The target is a DUF317 domain-containing protein from Geodermatophilus.

Target sequence: MTSWWRRYDEPRQVEVRHDDGRWIPGLASGWTFAEGGWRCHVTYTAAVGSTFLRAVDPDHVREIAPRSARCGAP

Starting nanobody binder, numbered sequentially along the chain: QVQLQESGGGLVQPGGSLRLSCAASGSISSIFSMGWYRQAPGKQRELVAAIIFGDRTVYADSVKGRFTISRDNAKNTVYLQMNSLKPEDTAVYYCTAFSVRDDRYYWGQGTQVTVSS

Predicted starting complex, target first:
């Protein structure tokens, strides 16, 4: 079995879905992939003194996009 | 599958220093990241520092400039050098590691750090 990763050259600004359902601004460092799928590695602060580093599903992270722009695939 | 063993905690005076160690054993070939969280009484567990993607470091704002995380890849061990310790740093410090293969974080049992005059 082969595991893959891709690290962004610079962390990207994203929103992360926290355990309580809120979408919270954070930084994505990159992705890991194994047989079970992709995980995005994100750092975010949910409240003062509540900072997390987590590996999240793709549907729990999204890029911060311009309001008026149609989403483009990368 | 992965076992994490912390050491180096203790009692120190404000302004003092401690060095925590965490050794990983077991199925360590898929360990992607290692790092430290801490939890003070009555508070949620919070990230302190981590090494991810081989060599990228992450620090909580409250410890930047005072704490340094490092890793000895040959020993699968991470260290947390804690300088200029403050009473606010008092907490149980937990080592953590993410395994890509197991798709989960592993946690140590924790080591107590107490900063008191």
């Amino acid at each position: 079995m082969t595991s893959w990763w891709r690290r962004y050259d610079e962390p990207r600004q994203v929103e992360v879905r926290h355990d309580d359902g809120r979408w919270i601004p954070g930084l994505a460092s990159g992705w890991t992939f194994a047989e079970g799928g992709w995980r995005c590695h994100v750092t975010y602060t949910a409240a003062v003194g509540s900072t997390f580093l987590r590996a999240v599903d793709p549907d729990h992270v999204r890029e911060i996009a311009p309001r008026s722009a149609r989403c483009g695939a990368p | 599958q992965v076992q994490l063993q912390e050491s180096g905690g203790g009692l120190v005076q404000p302004g003092g220093s401690l060095r925590l160690s965490c050794a990983a054993s077991g199925s360590i070939s898929s360990i992607f990241s290692m790092g430290w969280y801490r939890q003070a009484p009555g508070k949620q567990r919070e990230l302190v520092a981590a090494i991810i993607f081989g060599d990228r470091t992450v620090y909580a704002d409250s410890v930047k400039g005072r704490f340094t995380i490092s890793r000895d890849n040959a020993k699968n061990t991470v260290y947390l050098q804690m300088n200029s310790l403050k009473p606010e740093d008092t907490a149980v410090y937990y080592c953590t590691a993410f395994s890509v293969r197991d798709d989960r974080y592993y946690w140590g049992q924790g080591t107590q750090v107490t900063v008191s005059s």

All structures, and every verdict on whether a swap helps, hurts or preserves binding, are computed rather than measured.

## Mutant 1

Swapping binder arginine 56 to serine in CDR2 comes out ahead in the prediction. Arg56 hydrogen-bonds to the backbone of target Tyr8 and Ser29, but holds its positive charge beside target Arg7. Serine gives up those bonds and only grazes Arg7, so relief of repulsion probably outweighs the loss. This mutant becomes the parent, the design on which further swaps are made.

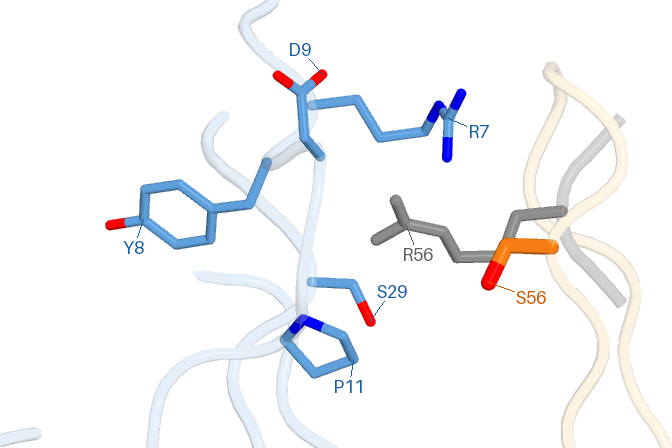
Arginine 56 to serine near target Arg7, Tyr8 and Ser29, with the old side chain gray, the new one orange and target residues blue. Dashes in these pictures mark polar contacts in a single prediction; the text counts only contacts that most of the models share.

## Mutant 2

With arginine 101 to lysine in CDR3, computed binding is essentially unchanged. The arginine has no lasting target contact, and lysine keeps the charge while merely brushing target Ser3 and Ala34. The parent stays.

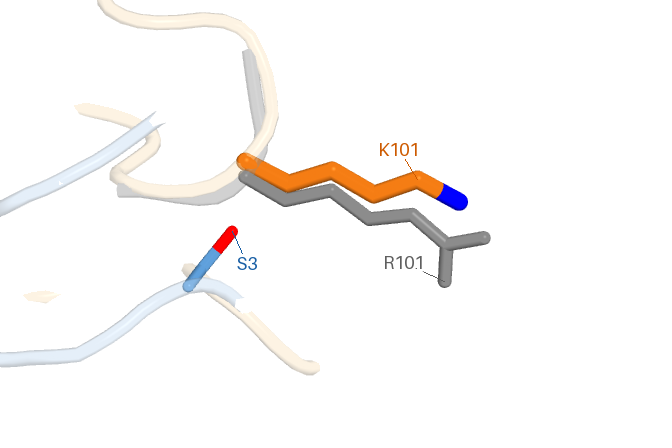
Arginine 101 to lysine, with target Ser3.

## Mutant 3

Phenylalanine 53 to leucine in CDR2 is computed to be favorable. Both residues form a backbone hydrogen bond to target Arg7, and leucine also settles against target Trp5 and Arg7. The smaller, branched hydrophobic side chain may fit this surface more easily than a rigid ring. Leu53 is carried forward.

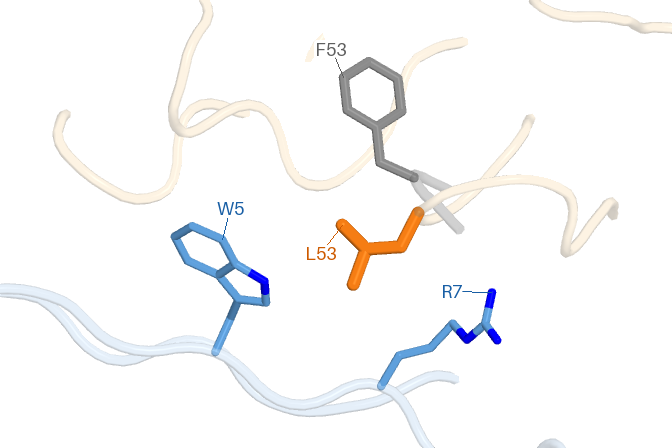
Phenylalanine 53 to leucine, with target Trp5 and Arg7.

## Mutant 4

Arginine 101 to lysine, now on the Leu53 parent, ranks about level. A faint contact with target Ser3 disappears, consistent with a position at the fringe of the interface. The swap is not kept.

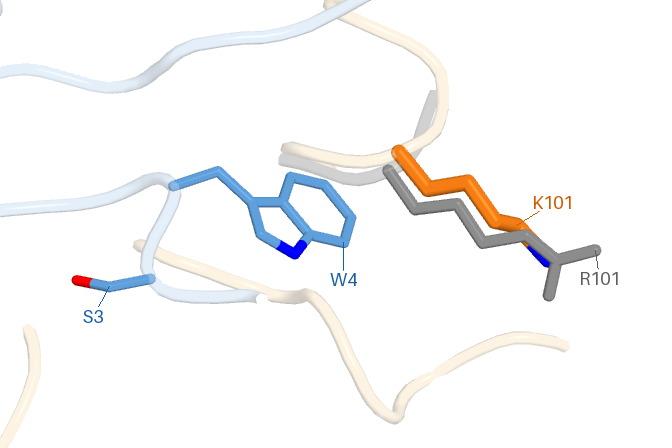
Arginine 101 to lysine, with target Ser3 and Trp4.

## Mutant 5

Computed binding goes down sharply when aspartate 103 changes to asparagine in CDR3. Asp103 lies against target Ala34 and forms a salt bridge with target Arg39. Asparagine is similar in size and still hydrogen-bonds to Arg39, but is neutral, which points to the negative charge as the important feature.

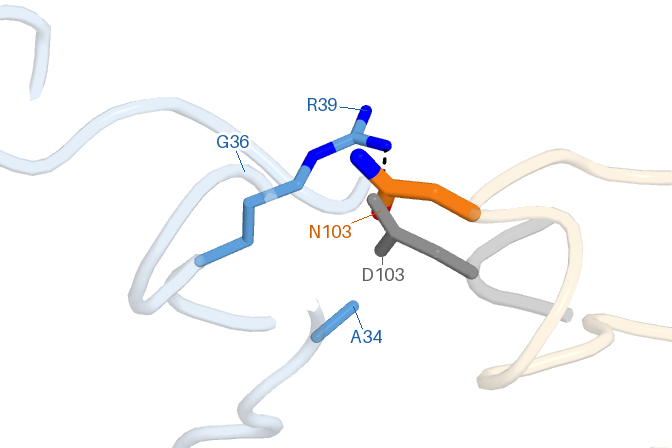
Aspartate 103 to asparagine, with target Ala34 and Arg39.

## Mutant 6

Aspartate 103 to glutamate with tyrosine 105 to isoleucine, both in CDR3, ranks far worse, and the binder cannot be placed reliably. Glutamate keeps the charge on a longer arm, while isoleucine cannot make the tyrosine's hydrogen bond to the backbone of target Leu53. Either swap could be responsible.

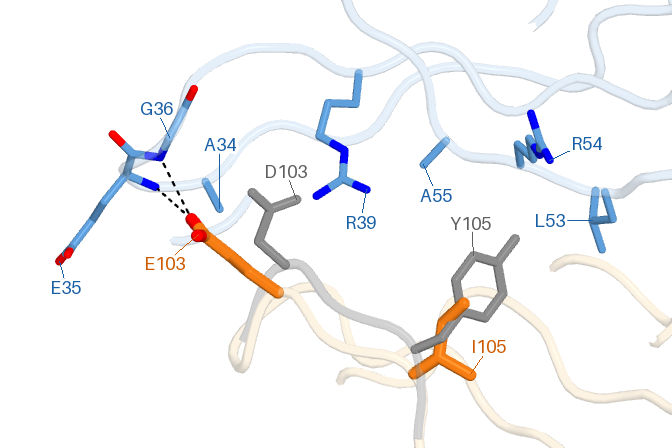
Aspartate 103 to glutamate and tyrosine 105 to isoleucine, with target Arg39, Leu53 and Arg54.

## Mutant 7

Aspartate 103 to tyrosine falls far behind in the prediction. The model offers no dependable complex to inspect, but a bulky neutral ring cannot replace the salt bridge to target Arg39.

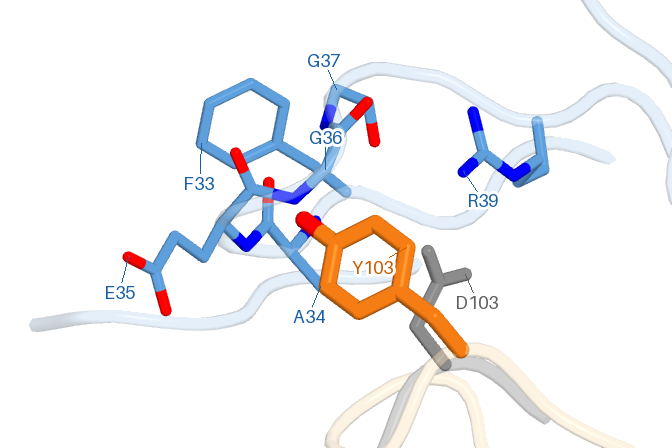
Aspartate 103 to tyrosine, overlaid on the parent's pose, with target Ala34 and Arg39.

## Mutant 8

In CDR1, phenylalanine 32 to arginine is computed to be strongly unfavorable, leaving the binding mode uncertain. The parent's ring nestles among target Trp5, Thr32 and His41, a partly aromatic patch that probably accommodates a flexible, charged side chain poorly.

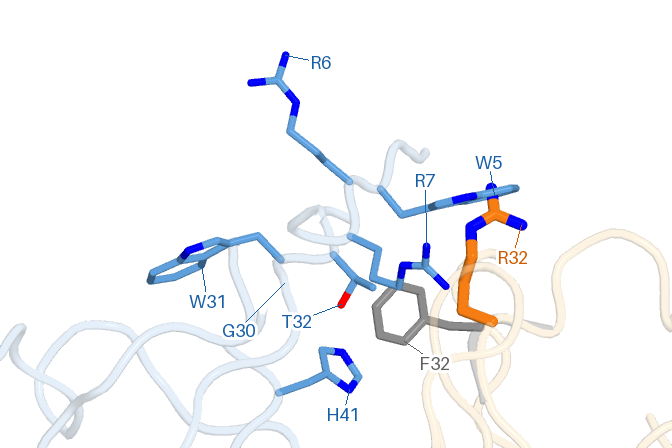
Phenylalanine 32 to arginine, overlaid on the parent's pose, with target Trp5, Thr32 and His41.

## Mutant 9

Serine 99 to aspartate and arginine 101 to lysine, together in CDR3, make computed binding go up. Neither serine nor aspartate at 99 keeps hold of the target, and Lys101 only skims target Ser3 and Ala34. Elsewhere, binder Ser30 gains contact with target Trp5. The lysine alone made no clear difference earlier, which suggests a role for Asp99, though its contacts do not explain one. Both swaps enter the parent.

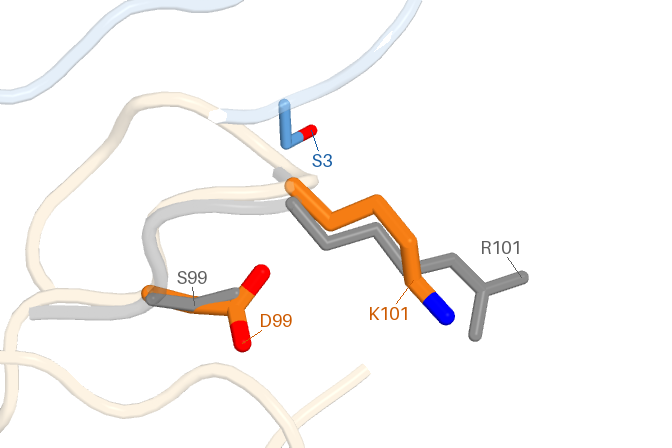
Serine 99 to aspartate and arginine 101 to lysine, with target Ser3.

## Mutant 10

Phenylalanine 98 to leucine combined with lysine 101 to glycine ranks much worse and yields no trustworthy structure. Phe98 covers target Thr32, His41 and Ala55, whereas Lys101 is peripheral. Losing the ring may matter, but glycine could also loosen CDR3, and the effects cannot be separated.

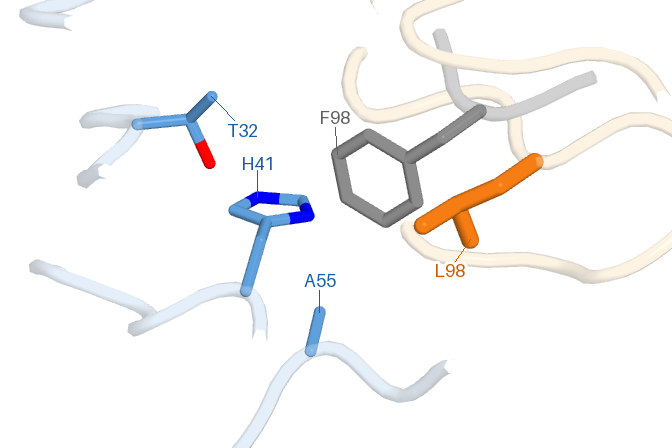
Phenylalanine 98 to leucine, with target Thr32, His41 and Ala55.

## Mutant 11

Phenylalanine 32 to threonine comes out behind in the prediction. The ring spans target Trp5, Gly30, Thr32 and His41, of which the small polar replacement reaches only Trp5. Binder Leu53 picks up target Ser29, Gly30 and His41, apparently without compensating.

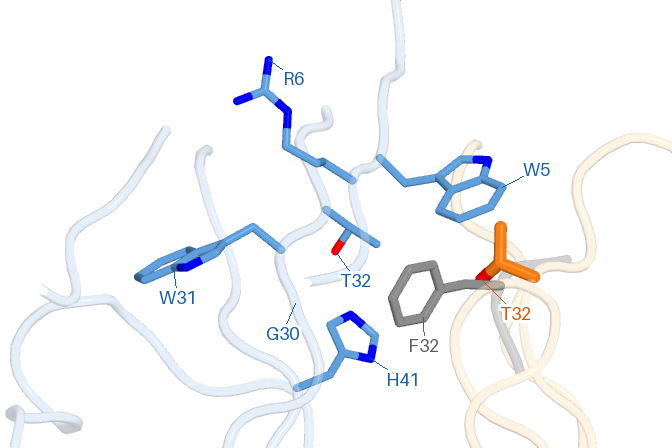
Phenylalanine 32 to threonine, with target Trp5, Gly30, Thr32 and His41.

## Mutant 12

For tyrosine 105 to alanine, computed binding goes down. Alanine makes no stable target contact, and the loss of the hydrogen bond to the backbone of target Leu53 is the likely cost. A bond gained between binder Gln44 and target Ser50 does not offset it.

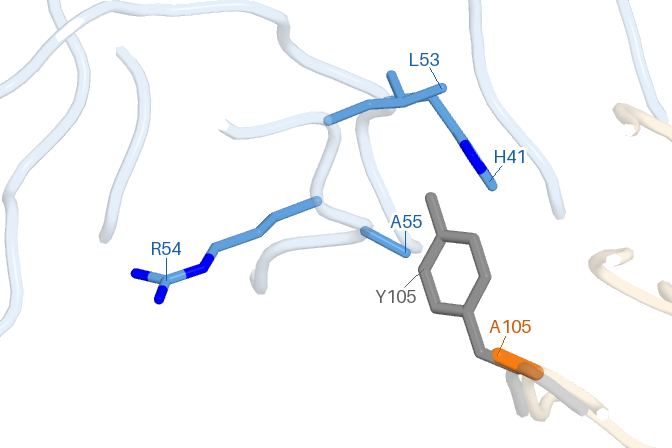
Tyrosine 105 to alanine, with target Leu53, Arg54 and Ala55.

## Mutant 13

Serine 56 to arginine in CDR2, paired with arginine 104 to alanine in CDR3, ranks worse. Arg56 touches target Pro11 and hydrogen-bonds to the backbone of target Tyr8 and Asp9, but again brings positive charge close to target Arg7. Neither residue at 104 engages the target. Repulsion would agree with mutant 1, although the alanine may contribute.

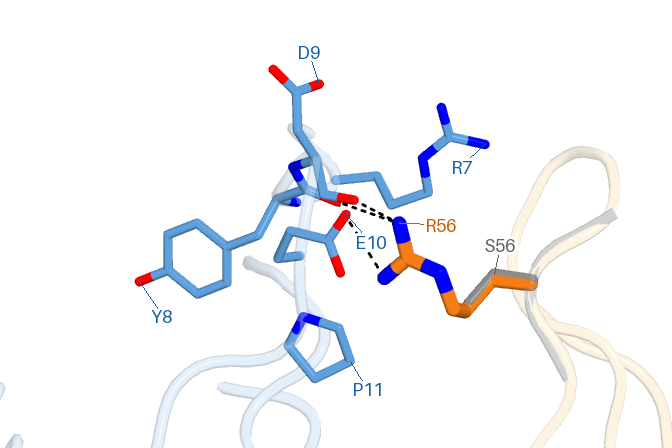
Serine 56 to arginine, with target Arg7, Tyr8, Asp9 and Pro11.

## Mutant 14

Leucine 53 to phenylalanine with serine 56 to leucine is computed to be highly unfavorable. The ring spreads onto target Arg6, Ser29 and Gly30 but loses the backbone hydrogen bond to target Arg7, while Leu56, like serine, rests against Arg7. Binder Ser30, Phe32 and Ile52 each lose contact area, so the combined bulk may displace its neighbors.

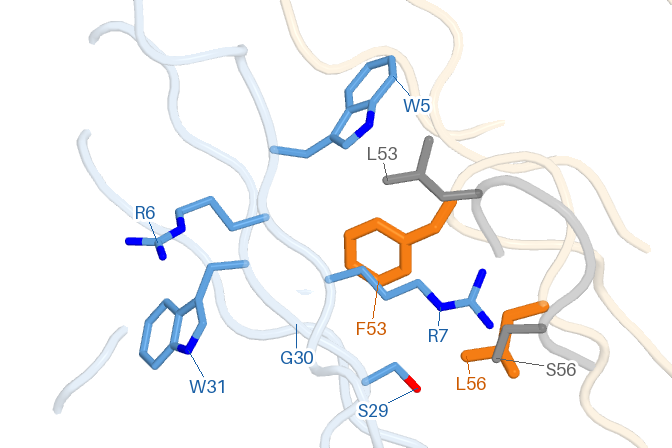
Leucine 53 to phenylalanine and serine 56 to leucine, with target Trp5, Arg7, Ser29 and Gly30.

## Mutant 15

Computed binding drops steeply for leucine 53 to tyrosine with aspartate 103 to arginine, and no convincing arrangement emerges. Arg103 would face target Arg39 with a like charge, and Tyr53 puts a ring where leucine outdid phenylalanine. Both may contribute.

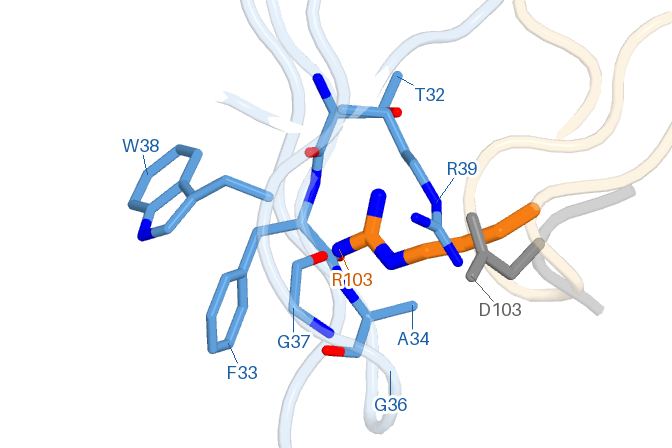
Aspartate 103 to arginine, overlaid on the parent's pose, with target Ala34 and Arg39.

## Mutant 16

Alanine 50 to tryptophan and leucine 53 to glutamine, both in CDR2, come out far behind in the prediction. Trp50 presses against target Leu53, which alanine scarcely reaches. Gln53 retains target Trp5 and the backbone bond to target Arg7, but no longer lies against that arginine. Binder Leu47 also loses target Phe52. Crowding at 50 and polarity at 53 are both plausible causes.

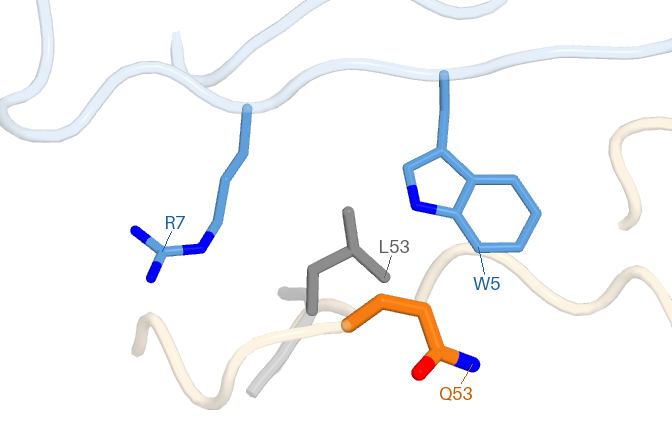
Leucine 53 to glutamine, with target Trp5 and Arg7.

## Mutant 17

The swap of phenylalanine 32 to leucine ranks worse. Like threonine, leucine keeps target Trp5 but lets go of Gly30, Thr32 and His41, while binder Leu53 takes up some of that surface. Hydrophobicity alone seems insufficient without the breadth of the ring.

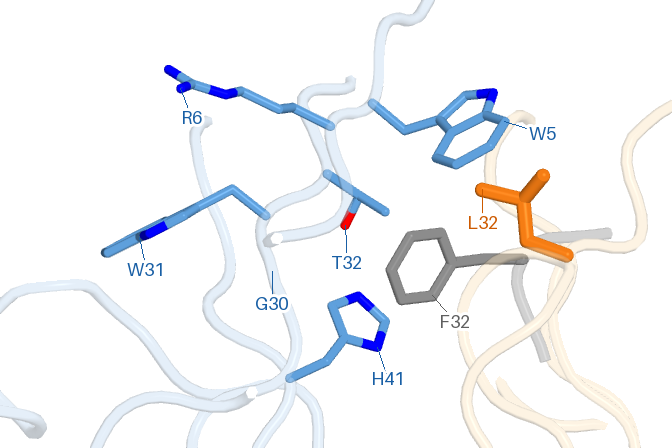
Phenylalanine 32 to leucine, with target Trp5, Gly30, Thr32 and His41.

## Mutant 18

Tyrosine 105 to phenylalanine sends computed binding far down. Without its hydroxyl, the ring loses the bond to the backbone of target Leu53 and turns up against target Trp31, Trp38 and Pro58. The hydroxyl may anchor this part of CDR3, and the relocation could explain why phenylalanine costs more than alanine.

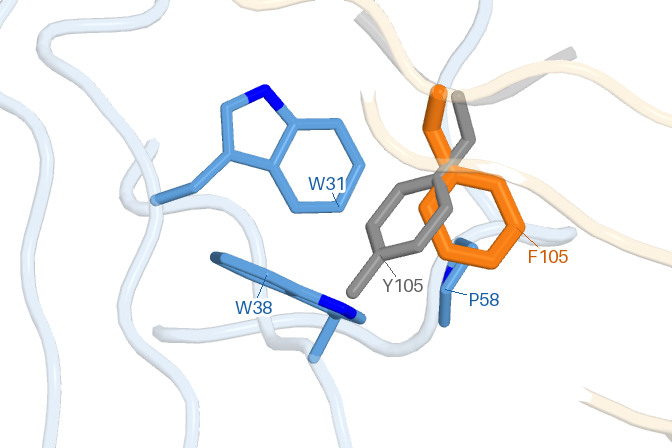
Tyrosine 105 to phenylalanine, with the parent overlaid on the new pose and target Trp31, Trp38 and Pro58 shown.

## Mutant 19

Leucine 53 to isoleucine with tyrosine 105 to proline ranks far worse, and the modelled complex is unreliable. Proline removes the hydroxyl and constrains the backbone, while isoleucine reshapes the side chain facing target Trp5 and Arg7. Their shares of the loss are unknown.

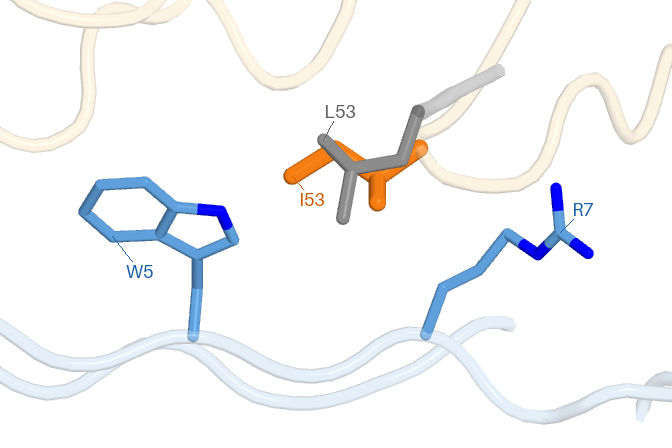
Leucine 53 to isoleucine, overlaid on the parent's pose, with target Trp5 and Arg7.

## Final design and target preferences

The best design overall is mutant 9, which carries Leu53, Ser56, Asp99 and Lys101. It ranks far better than the start, and its interface is predicted with confidence.

Final sequence: QVQLQESGGGLVQPGGSLRLSCAASGSISSIFSMGWYRQAPGKQRELVAAIILGDSTVYADSVKGRFTISRDNAKNTVYLQMNSLKPEDTAVYYCTAFDVKDDRYYWGQGTQVTVSS

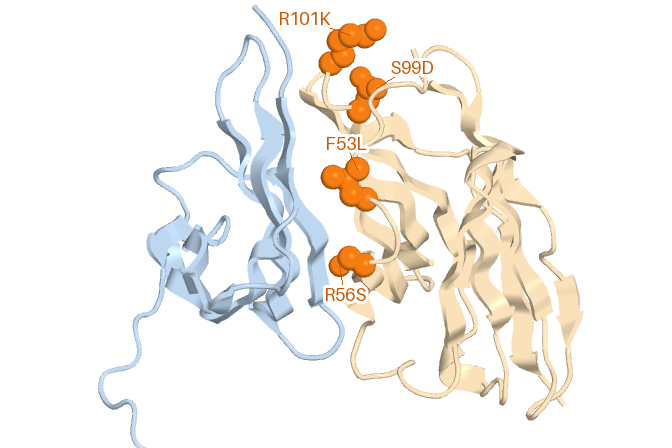
The final complex, with the target pale blue, the binder pale orange and the side chains that differ from the start as orange spheres.

The predictions favor a binder that covers the target's exposed strands with hydrophobic side chains and adds well-placed polar anchors. Binder position 32 prefers phenylalanine across target Trp5, Gly30, Thr32 and His41. Position 103 prefers aspartate opposite target Arg39, and 105 prefers tyrosine, whose hydroxyl reaches the backbone of target Leu53. Beside target Arg7, leucine is favored at 53 and a small neutral serine at 56. Asp99 and Lys101 are favored as a pair, without a clear structural reason.

Binder Phe98 lies over target Thr32, His41 and Ala55, though it is never swapped alone. Framework Tyr37 and Leu47 hydrogen-bond to the backbone of target Leu53 and Thr51, respectively, and remain untested.

The predictions argue against positive charge near target Arg7, loss of the negative charge facing target Arg39, smaller or charged residues at binder position 32, and removal of the hydroxyl at 105. Extra contacts from a bulkier side chain do not by themselves improve computed binding.